# Minibinder substitutions against an Actinomycetes VOC family protein

Target, a VOC family protein or one domain of it: MHTRDDPWPTGTPAWTDLMTPDRQAAQAFYGDLFGWAFLESGPEHGFYVQAHIDGRPVAGLGEGPADQPTATAAWTTYLAVDDIEAMTRRVTEAGGTALMPAIEIGDFGRMAVVADPAGAVFGLWEAGAHIGARLVNVPGAMCWNEALSGDFEASKAFYAEVFGFALQDLSGPEFEYVGLQIRARTVGGLGAIGTEMESVSSHWLTYFAVESADAVAARAVALGGRCSGARDSAYGRMAVITGPQGESFAVIEPAPSAQGPDTWAPDVAESSDARPAGPEPGGPV

Starting binder, 63 residues in three helices: MISLEEFLEHFKEMYKKDPKIFFKYLDYYIYYFRLFANINDGGSPYSFEEVKKIILEIVEESE

In silico complex, binder last:
């Protein structure tokens, strides 16, 4: 299933957007990489921009503060919720932090921004006219979202308590990873930050599907980003990329497999064998 | 439904609870407060400098 017209179920990554000190530069960078068309809002929304593919929203870009030597740029994953005030309370009661109270975004919906106990920032989205992404799992659209944690055990407890996820163990010999499941569907991942990445803070990471991970990684570098290169994984060829403003995101070219429109999509219902989580978090398979 | 004053009180409470955590997320506070203030002001944008000043004044007043 690539298109969506109804609100995403509670706990599902429904949206991703970028806070960037230079929105126009980000539009140029991501527009080149992913072929996005942009719908710009007016001053009443801080000139927030929706990225579209085939007339469907896939991501957002917003301009953040730029008045310091190292301004913050970050992709934020938003998890769908049915009751944002109740969910914000659950977050704080489970040891997380509410960075802001829940606010209304016109008729589009309501949002809050929170951090888990390990410090990974994520959003909550209660749908109104804007459900979140209306196109997923195609080139240029998000296909996976995962938290990477410096305190994996605390994060497992937090996400299970707050959202009711079942945790599917997908760990390997040299990495710790769980699929986050709602009603036997794997909707996201949670992985431990490896020891070789000890300076990396806990964060959520959005994966965008692409036709060629190598081509996109090379183009990102040519446009001023950074990437150590693409690597193979059980789910396809992937790369973690740092954009020119310092934000991290990932791309994945799905592994060649039997033809099917949703061979990558993990939204197929059933508890017995949840679809694999996205690419391995920071380690070989 | 939340007022600008209620939003600012949230930041004051966060600062009182843990100033290190408050400053760790300051760019998020500036970003989201500006968004909220612009929505409530009917599309007249606040600058990031104005928002930062408002937020930091609350911190100074939070003895």
């Amino acid at each position: 299933m690539h298109t969506r017209d109804d609100p995403w179920p509670t706990g599902t990554p429904a949206w991703t957007d970028l806070m960037t000190p230079d929105r126009q530069a980000a539009q140029a960078f991501y527009g080149d990489l992913f072929g996005w068309a942009f719908l710009e809002s007016g001053p009443e929304h801080g000139f927030y921009v929706q990225a579209h593919i085939d007339g469907r929203p896939v991501a957002g870009l917003g301009e953040g503060p730029a008045d310091q030597p190292t301004a913050t740029a970050a992709w934020t994953t938003y998890l769908a919720v049915d009751d944002i005030e109740a969910m914000t309370r659950r977050v704080t009661e489970a040891g997380g932090t509410a960075l802001m109270p829940a606010i209304e975004i016109g008729d589009f919906g309501r949002m809050a921004v929170v951090a888990d106990p390990a410090g990974a920032v994520f959003g909550l989205w209660e749908a109104g006219a804007h459900i979140g992404a209306r196109l997923v799992n195609v080139p240029g659209a998000m296909c996976w979202n995962e938290a990477l944690s410096g305190d994996f055990e605390a994060s497992k407890a937090f996400y299970a308590e707050v959202f009711g996820f079942a945790l599917q163990d997908l760990s390997g010999p040299e990495f710790e990873y769980v699929g986050l499941q709602i009603r036997a569907r794997t909707v996201g991942g949670l992985g431990a930050i490896g020891t070789e990445m000890e300076s990396v803070s806990s964060h959520w990471l959005t994966y965008f599907a692409v036709e060629s991970a190598d081509a996109v990684a090379a183009r990102a570098v040519a446009l001023g980003g950074r990437c150590s290169g693409a690597r193979d994984s059980a789910y396809g060829r992937m790369a973690v990329i740092t954009g020119p403003q310092g934000e991290s995101f990932a791309v994945i070219e799905p592994a060649p497999s039997a033809q099917g429109p949703d061979t990558w999509a993990p939204d197929v219902a059933e508890s017995s064998d949840a679809r694999p989580a996205g690419p391995e978090p920071g380690g070989p398979v | 439904m939340i007022s600008l004053e209620e939003f600012l009180e949230h930041f004051k409470e966060m600062y009182k609870k843990d100033p290190k955590i408050f400053f760790k997320y300051l760019d998020y506070y500036i970003y989201y407060f500006r968004l909220f203030a612009n929505i409530n002001d009917g599309g007249s944008p606040y600058s990031f400098e104005e928002v930062k000043k408002i937020i930091l004044e609350i911190v100074e007043e939070s003895e």

The site combines a largely hydrophobic strand surface (target M19, L99, M100, I103, M111, V113, V121) with more polar stretches around target P43–Y48 and G62–T72. Binder helix 1 lies along target A98–I103, helix 2 spans the site, and helix 3 meets target E63–D67.

All structures and binding effects here are model predictions, not measurements. Substitutions are always in the binder, and each variant is built on and compared with the baseline, the best design so far.

## Y29L and P45L

This variant is predicted to improve binding and becomes the baseline. In helix 2, L29 keeps the tyrosine's contact with target L99. In the following loop, L45 retains target P43 and also reaches F47. Leucine plausibly suits both nonpolar spots, though neither substitution is tested alone.

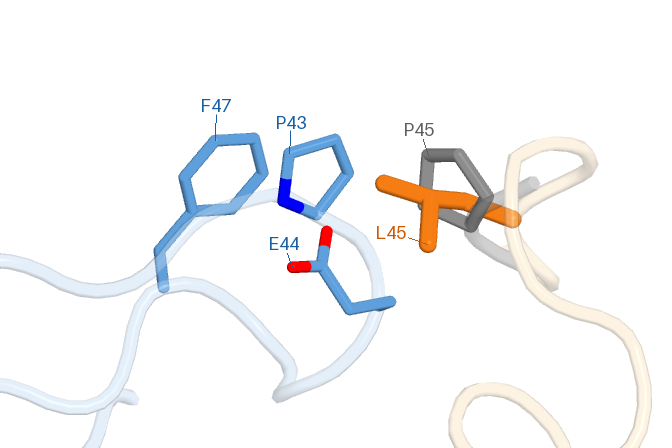
P45L near target P43, E44 and F47, with the old side chain gray, the new one orange and target residues blue. Each close-up shows one of several predicted models, with close polar atoms joined by dashes; a bond that most other predictions lack is treated as absent in the text.

## Y25T and N38I

Modelled with the target, this variant seems no different as a binder, so the baseline stays. In helix 2, T25 keeps target L99 but gives up A115, V121 and a hydrogen bond to the G119 backbone. I38 settles against target G46. The tyrosine's extra contacts may be dispensable, or offset by gains elsewhere.

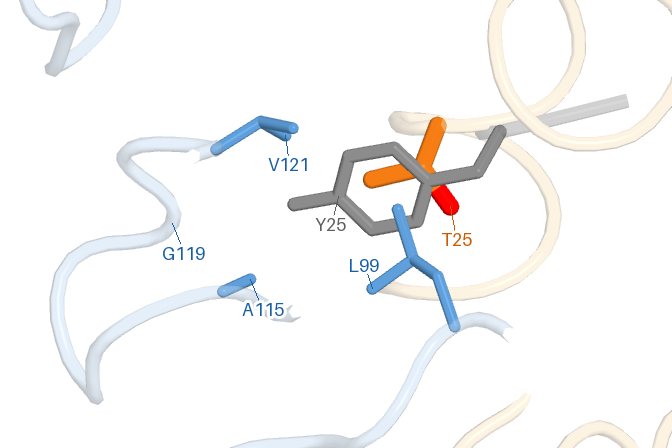
Y25T with target L99, A115, G119 and V121.

## M1A, D27N and L45I

This variant is likely on par with the baseline and is not kept. N27 loses the aspartate's hydrogen bonds to target T72, resting against P65 and Q68 instead, which suggests those bonds contribute little. I45 reproduces the leucine's contacts, and the first residue only grazes target E104 either way.

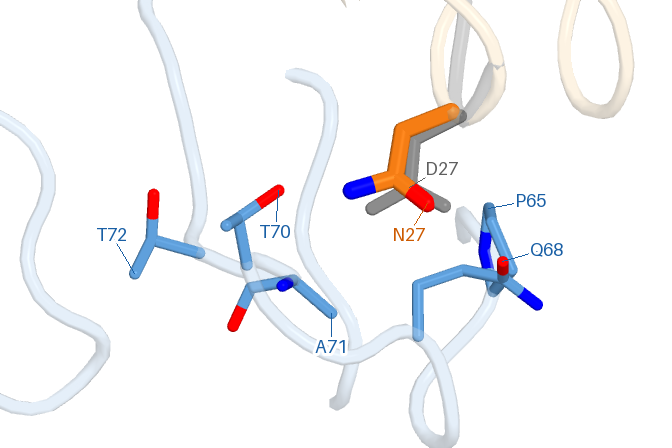
D27N with target P65, Q68 and T72.

## M14V and N38W

For binding, this pair is predicted to be neutral, and it is not adopted. The shorter V14 in helix 1 withdraws from target L99, while W38 merely brushes F47. The binder repositions, gaining contact around target T97 and losing some at M100 and I103, perhaps an even trade.

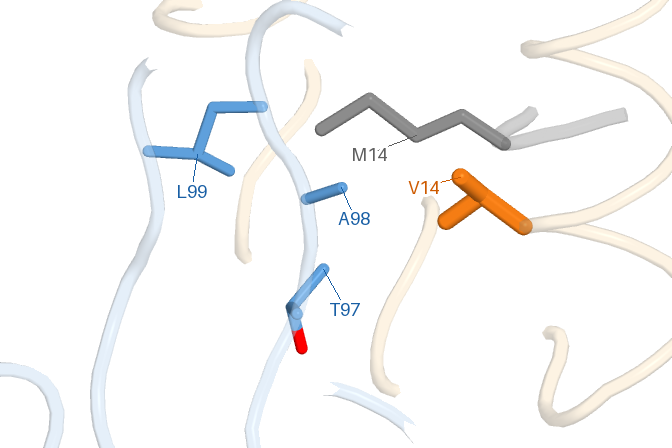
M14V with target T97, A98 and L99.

## I2P, Y25V and Y31R

With these in place, the binder is expected to bind far worse. No reliable placement emerges, so new contacts cannot be read. In the baseline, I2 touches target P101, and Y31 in helix 2 lies over target M19 and G62–G64. Since position 25 has already tolerated a small residue, suspicion falls on the proline or on arginine replacing a flat ring.

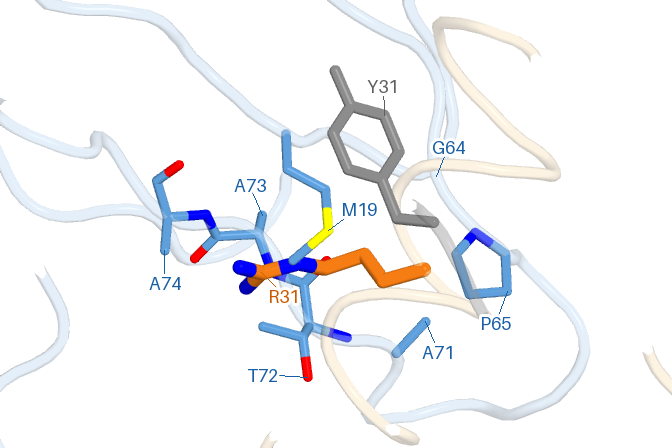
Y31R overlaid on the baseline pose, with target M19, G64, P65 and T72.

## F7D and E49Q

The computed verdict on this pair is much poorer binding, again without a dependable pose. F7 in helix 1 covers target M100, P101 and I103, where burying a carboxylate would be costly. That probably outweighs any relief from removing the charge of binder E49, in helix 3, near target D67.

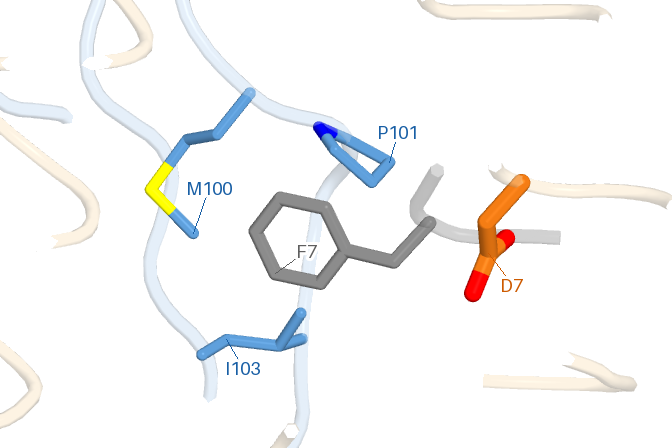
F7D overlaid on the baseline pose, with target M100, P101 and I103.

## Y31E and Y32I

This variant is predicted to reduce binding sharply. E31 leaves target M19 and G62–G64, only skimming Q68. I32 touches target L99 and M100 but loses M111, V113 and the tyrosine's hydrogen bond to Y78. The binder moves and helix 1 sheds contacts, suggesting that one or both rings anchor it.

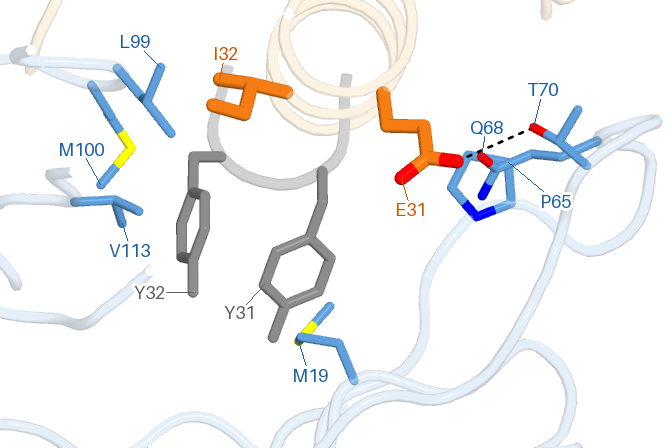
Y32I and Y31E with target M19, Q68, L99, M100 and V113.

## M1F, L29F and E49F

In the modelled complex, this variant seems a weaker binder. F29 still meets target L99, F1 hardly reaches E104, and F49 finds no lasting partner. The binder shifts, losing helix 1 contacts with target M100 and I103. The added rings appear to gain little, but the contacts do not single out a cause.

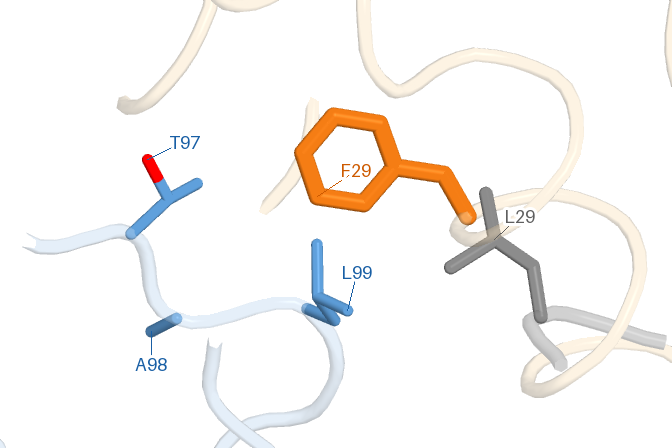
L29F with target T97, A98 and L99.

## F7M, Y28R and Y31F

This combination is likely a poorer binder than the baseline. M7 keeps target M100 and P101 but not I103, and F31 preserves the tyrosine's contacts. R28 in helix 2 hydrogen-bonds to target T76 but abandons M19 and L99. Putting a charge on that hydrophobic surface is a plausible cause.

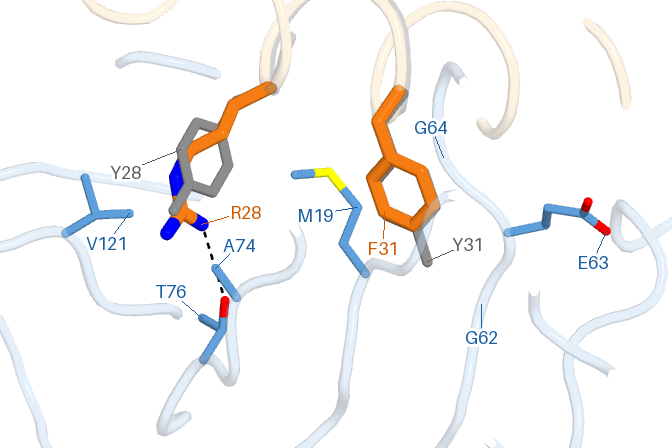
Y31F and Y28R with target M19, G62–G64, T76 and V121.

## F7V, L35F and I39K

For binding, this set is predicted to be strongly detrimental. V7 reaches only target M100. Farther along helix 2, F35 leans onto target M19 and E63, while K39 loses the isoleucine's close fit against H45 and I105. The binder is displaced, and thinner hydrophobic contact at both positions 7 and 39 may be responsible.

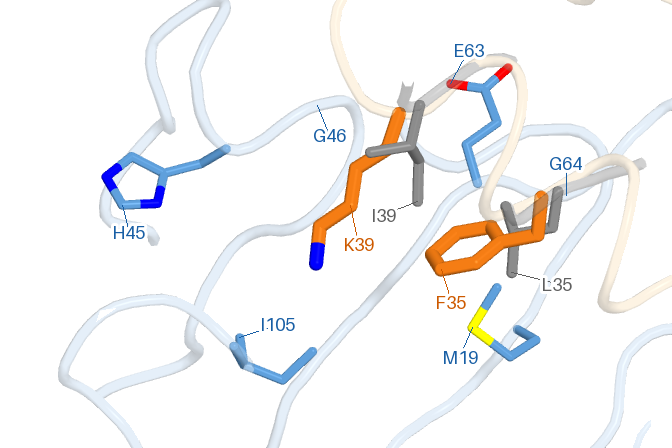
I39K and L35F with target M19, H45, E63 and I105, the baseline binder overlaid on the new pose.

## K24L, D27W and Y31Q

With these helix 2 substitutions, the model suggests far worse binding and cannot place the binder with confidence. K24 has only a marginal contact with target G119 to lose. Tryptophan may crowd target P65 and T72, and glutamine removes the ring over M19 and G62–G64; either could matter.

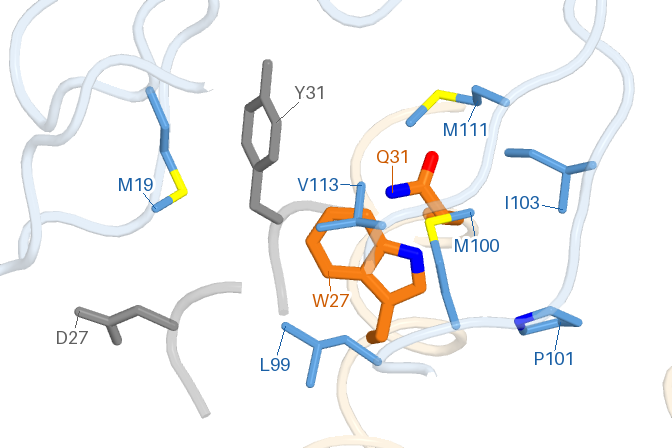
D27W and Y31Q overlaid on the baseline pose, with target M19, L99, M100 and V113.

## F7M, M14L and F48H

The bottom line here is improved predicted binding, and all three substitutions enter the baseline. H48 in helix 3 keeps a ring against target G64 and P65 and adds a hydrogen bond to the E63 backbone. L14 touches the target only lightly. As in the earlier F7M variant, M7 covers target M100 and P101, binder F11 gains M100, and binder H10 bonds to the target L99 backbone. The histidine at 48 is an appealing explanation, but it is not isolated.

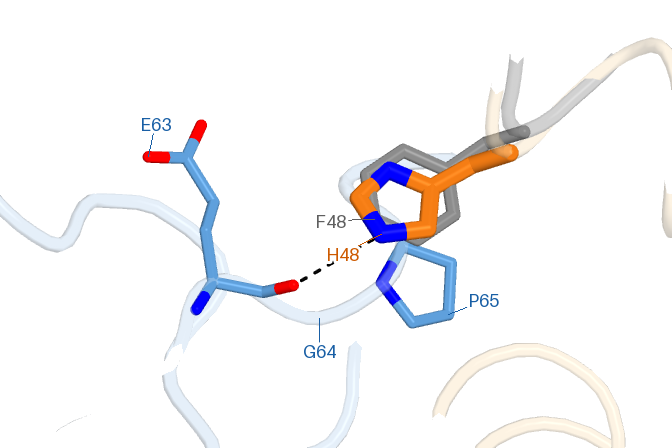
F48H with target E63, G64 and P65.

## F11H and R34H

This variant is predicted to reduce binding. H11 in helix 1 still touches target M100, but its polar ring may suit methionine less well, and binder H10 loses its bond to target L99. H34 in helix 2 gives up a faint contact with target G46 and E63, along with a positive charge near that glutamate.

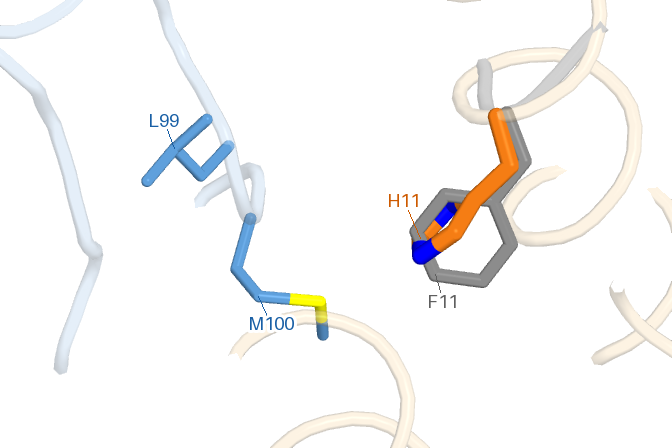
F11H with target L99 and M100.

## Y25F, Y31E and F33L

Modelled in complex, this variant seems to bind more weakly. F25 keeps the hydrophobic contacts but cannot hydrogen-bond to target G119, and L33 loses a slight touch on M100. E31 moves from target M19 and G62–G64 to P65 and T72 as the binder shifts. Losing the ring at 31 is again the leading suspect.

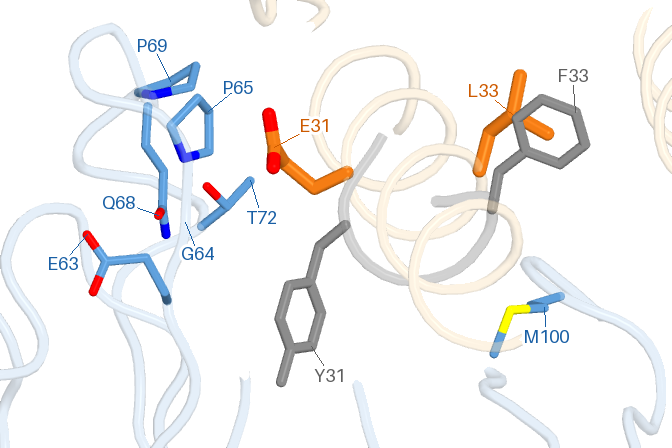
Y31E and F33L with target E63, G64, P65, T72 and M100.

## F11L and F33L

This pair is likely level with the baseline and is not retained. L11 loosens the contact with target M100, and position 33 remains peripheral. The result suggests that position 11 need not be aromatic, and that F33L contributes little to the preceding loss.

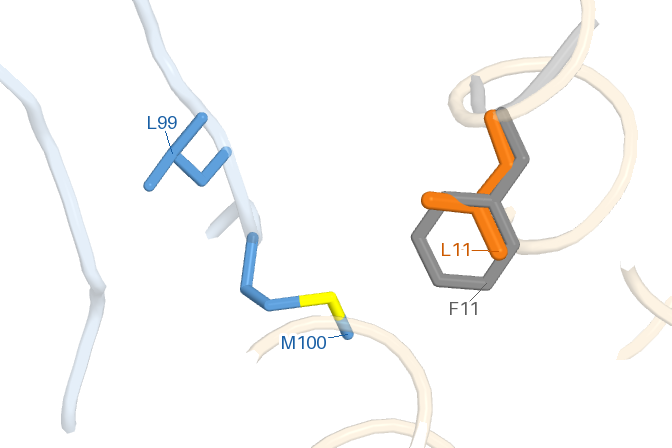
F11L with target L99 and M100.

## I21L and L35M

For binding, these helix 2 substitutions are computed to be neutral, leaving the baseline unchanged. L21 makes firmer contact with target T97, while M35 keeps I105 but lets go of H45. Both spots appear to accept a similar hydrophobic side chain.

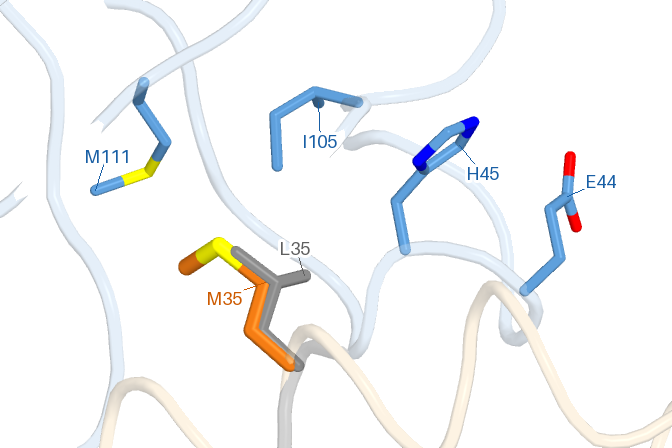
L35M with target H45, I105 and M111.

## Y25N and D27A

With this pair in place, the binder is expected to bind about the same, and the baseline stands. N25 retains only target L99, and A27 trades P65 and the hydrogen bonds to T72 for a touch on Q68. The salt bridge from binder K52 to target D67 also disappears. None of these lost interactions seems essential.

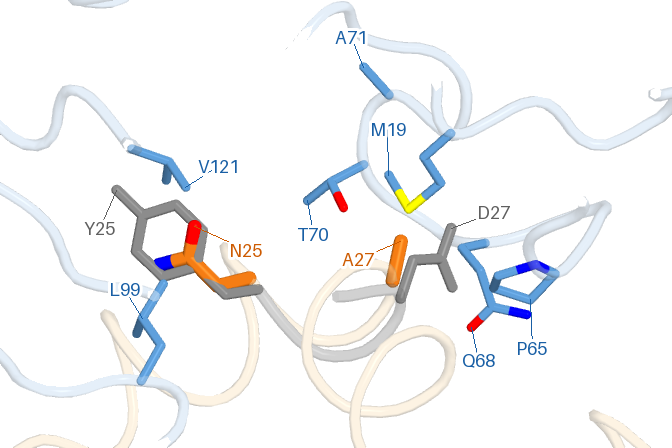
D27A and Y25N with target P65, Q68, L99 and V121.

## Resulting design

The best design carries F7M, M14L, Y29L, P45L and F48H. It has a confidently modelled interface and is predicted to bind far better than the start.

Final binder: MISLEEMLEHFKELYKKDPKIFFKYLDYLIYYFRLFANINDGGSLYSHEEVKKIILEIVEESE

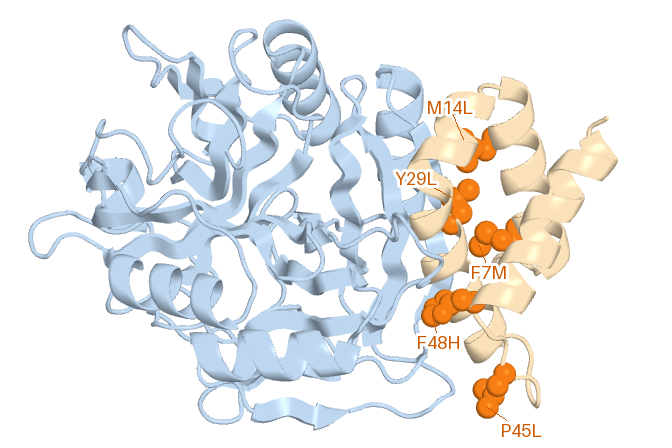
The whole final complex, with the target pale blue, the binder pale orange and side chains that differ from the start as orange spheres.

## What the target wants

The predictions favor an aromatic core on binder helix 2: Y28 against target M19 and V121, Y31 over M19 and G62–G64, and Y32 against M100, M111 and V113 with a hydrogen bond to Y78. Every variant altering these rings fares worse, though always alongside other substitutions.

Around that core, they favor methionine or phenylalanine at binder position 7 over target M100 and P101, a nonpolar residue at 11, and aliphatic side chains at 29, 35, 39 and 45. Histidine at 48 offers both a ring and a hydrogen bond to target E63. Positions 25 and 27 tolerate smaller residues.

The changes to avoid appear to be charges at binder positions 7, 28, 31 and 39, a short side chain at 7, and loss of the central rings.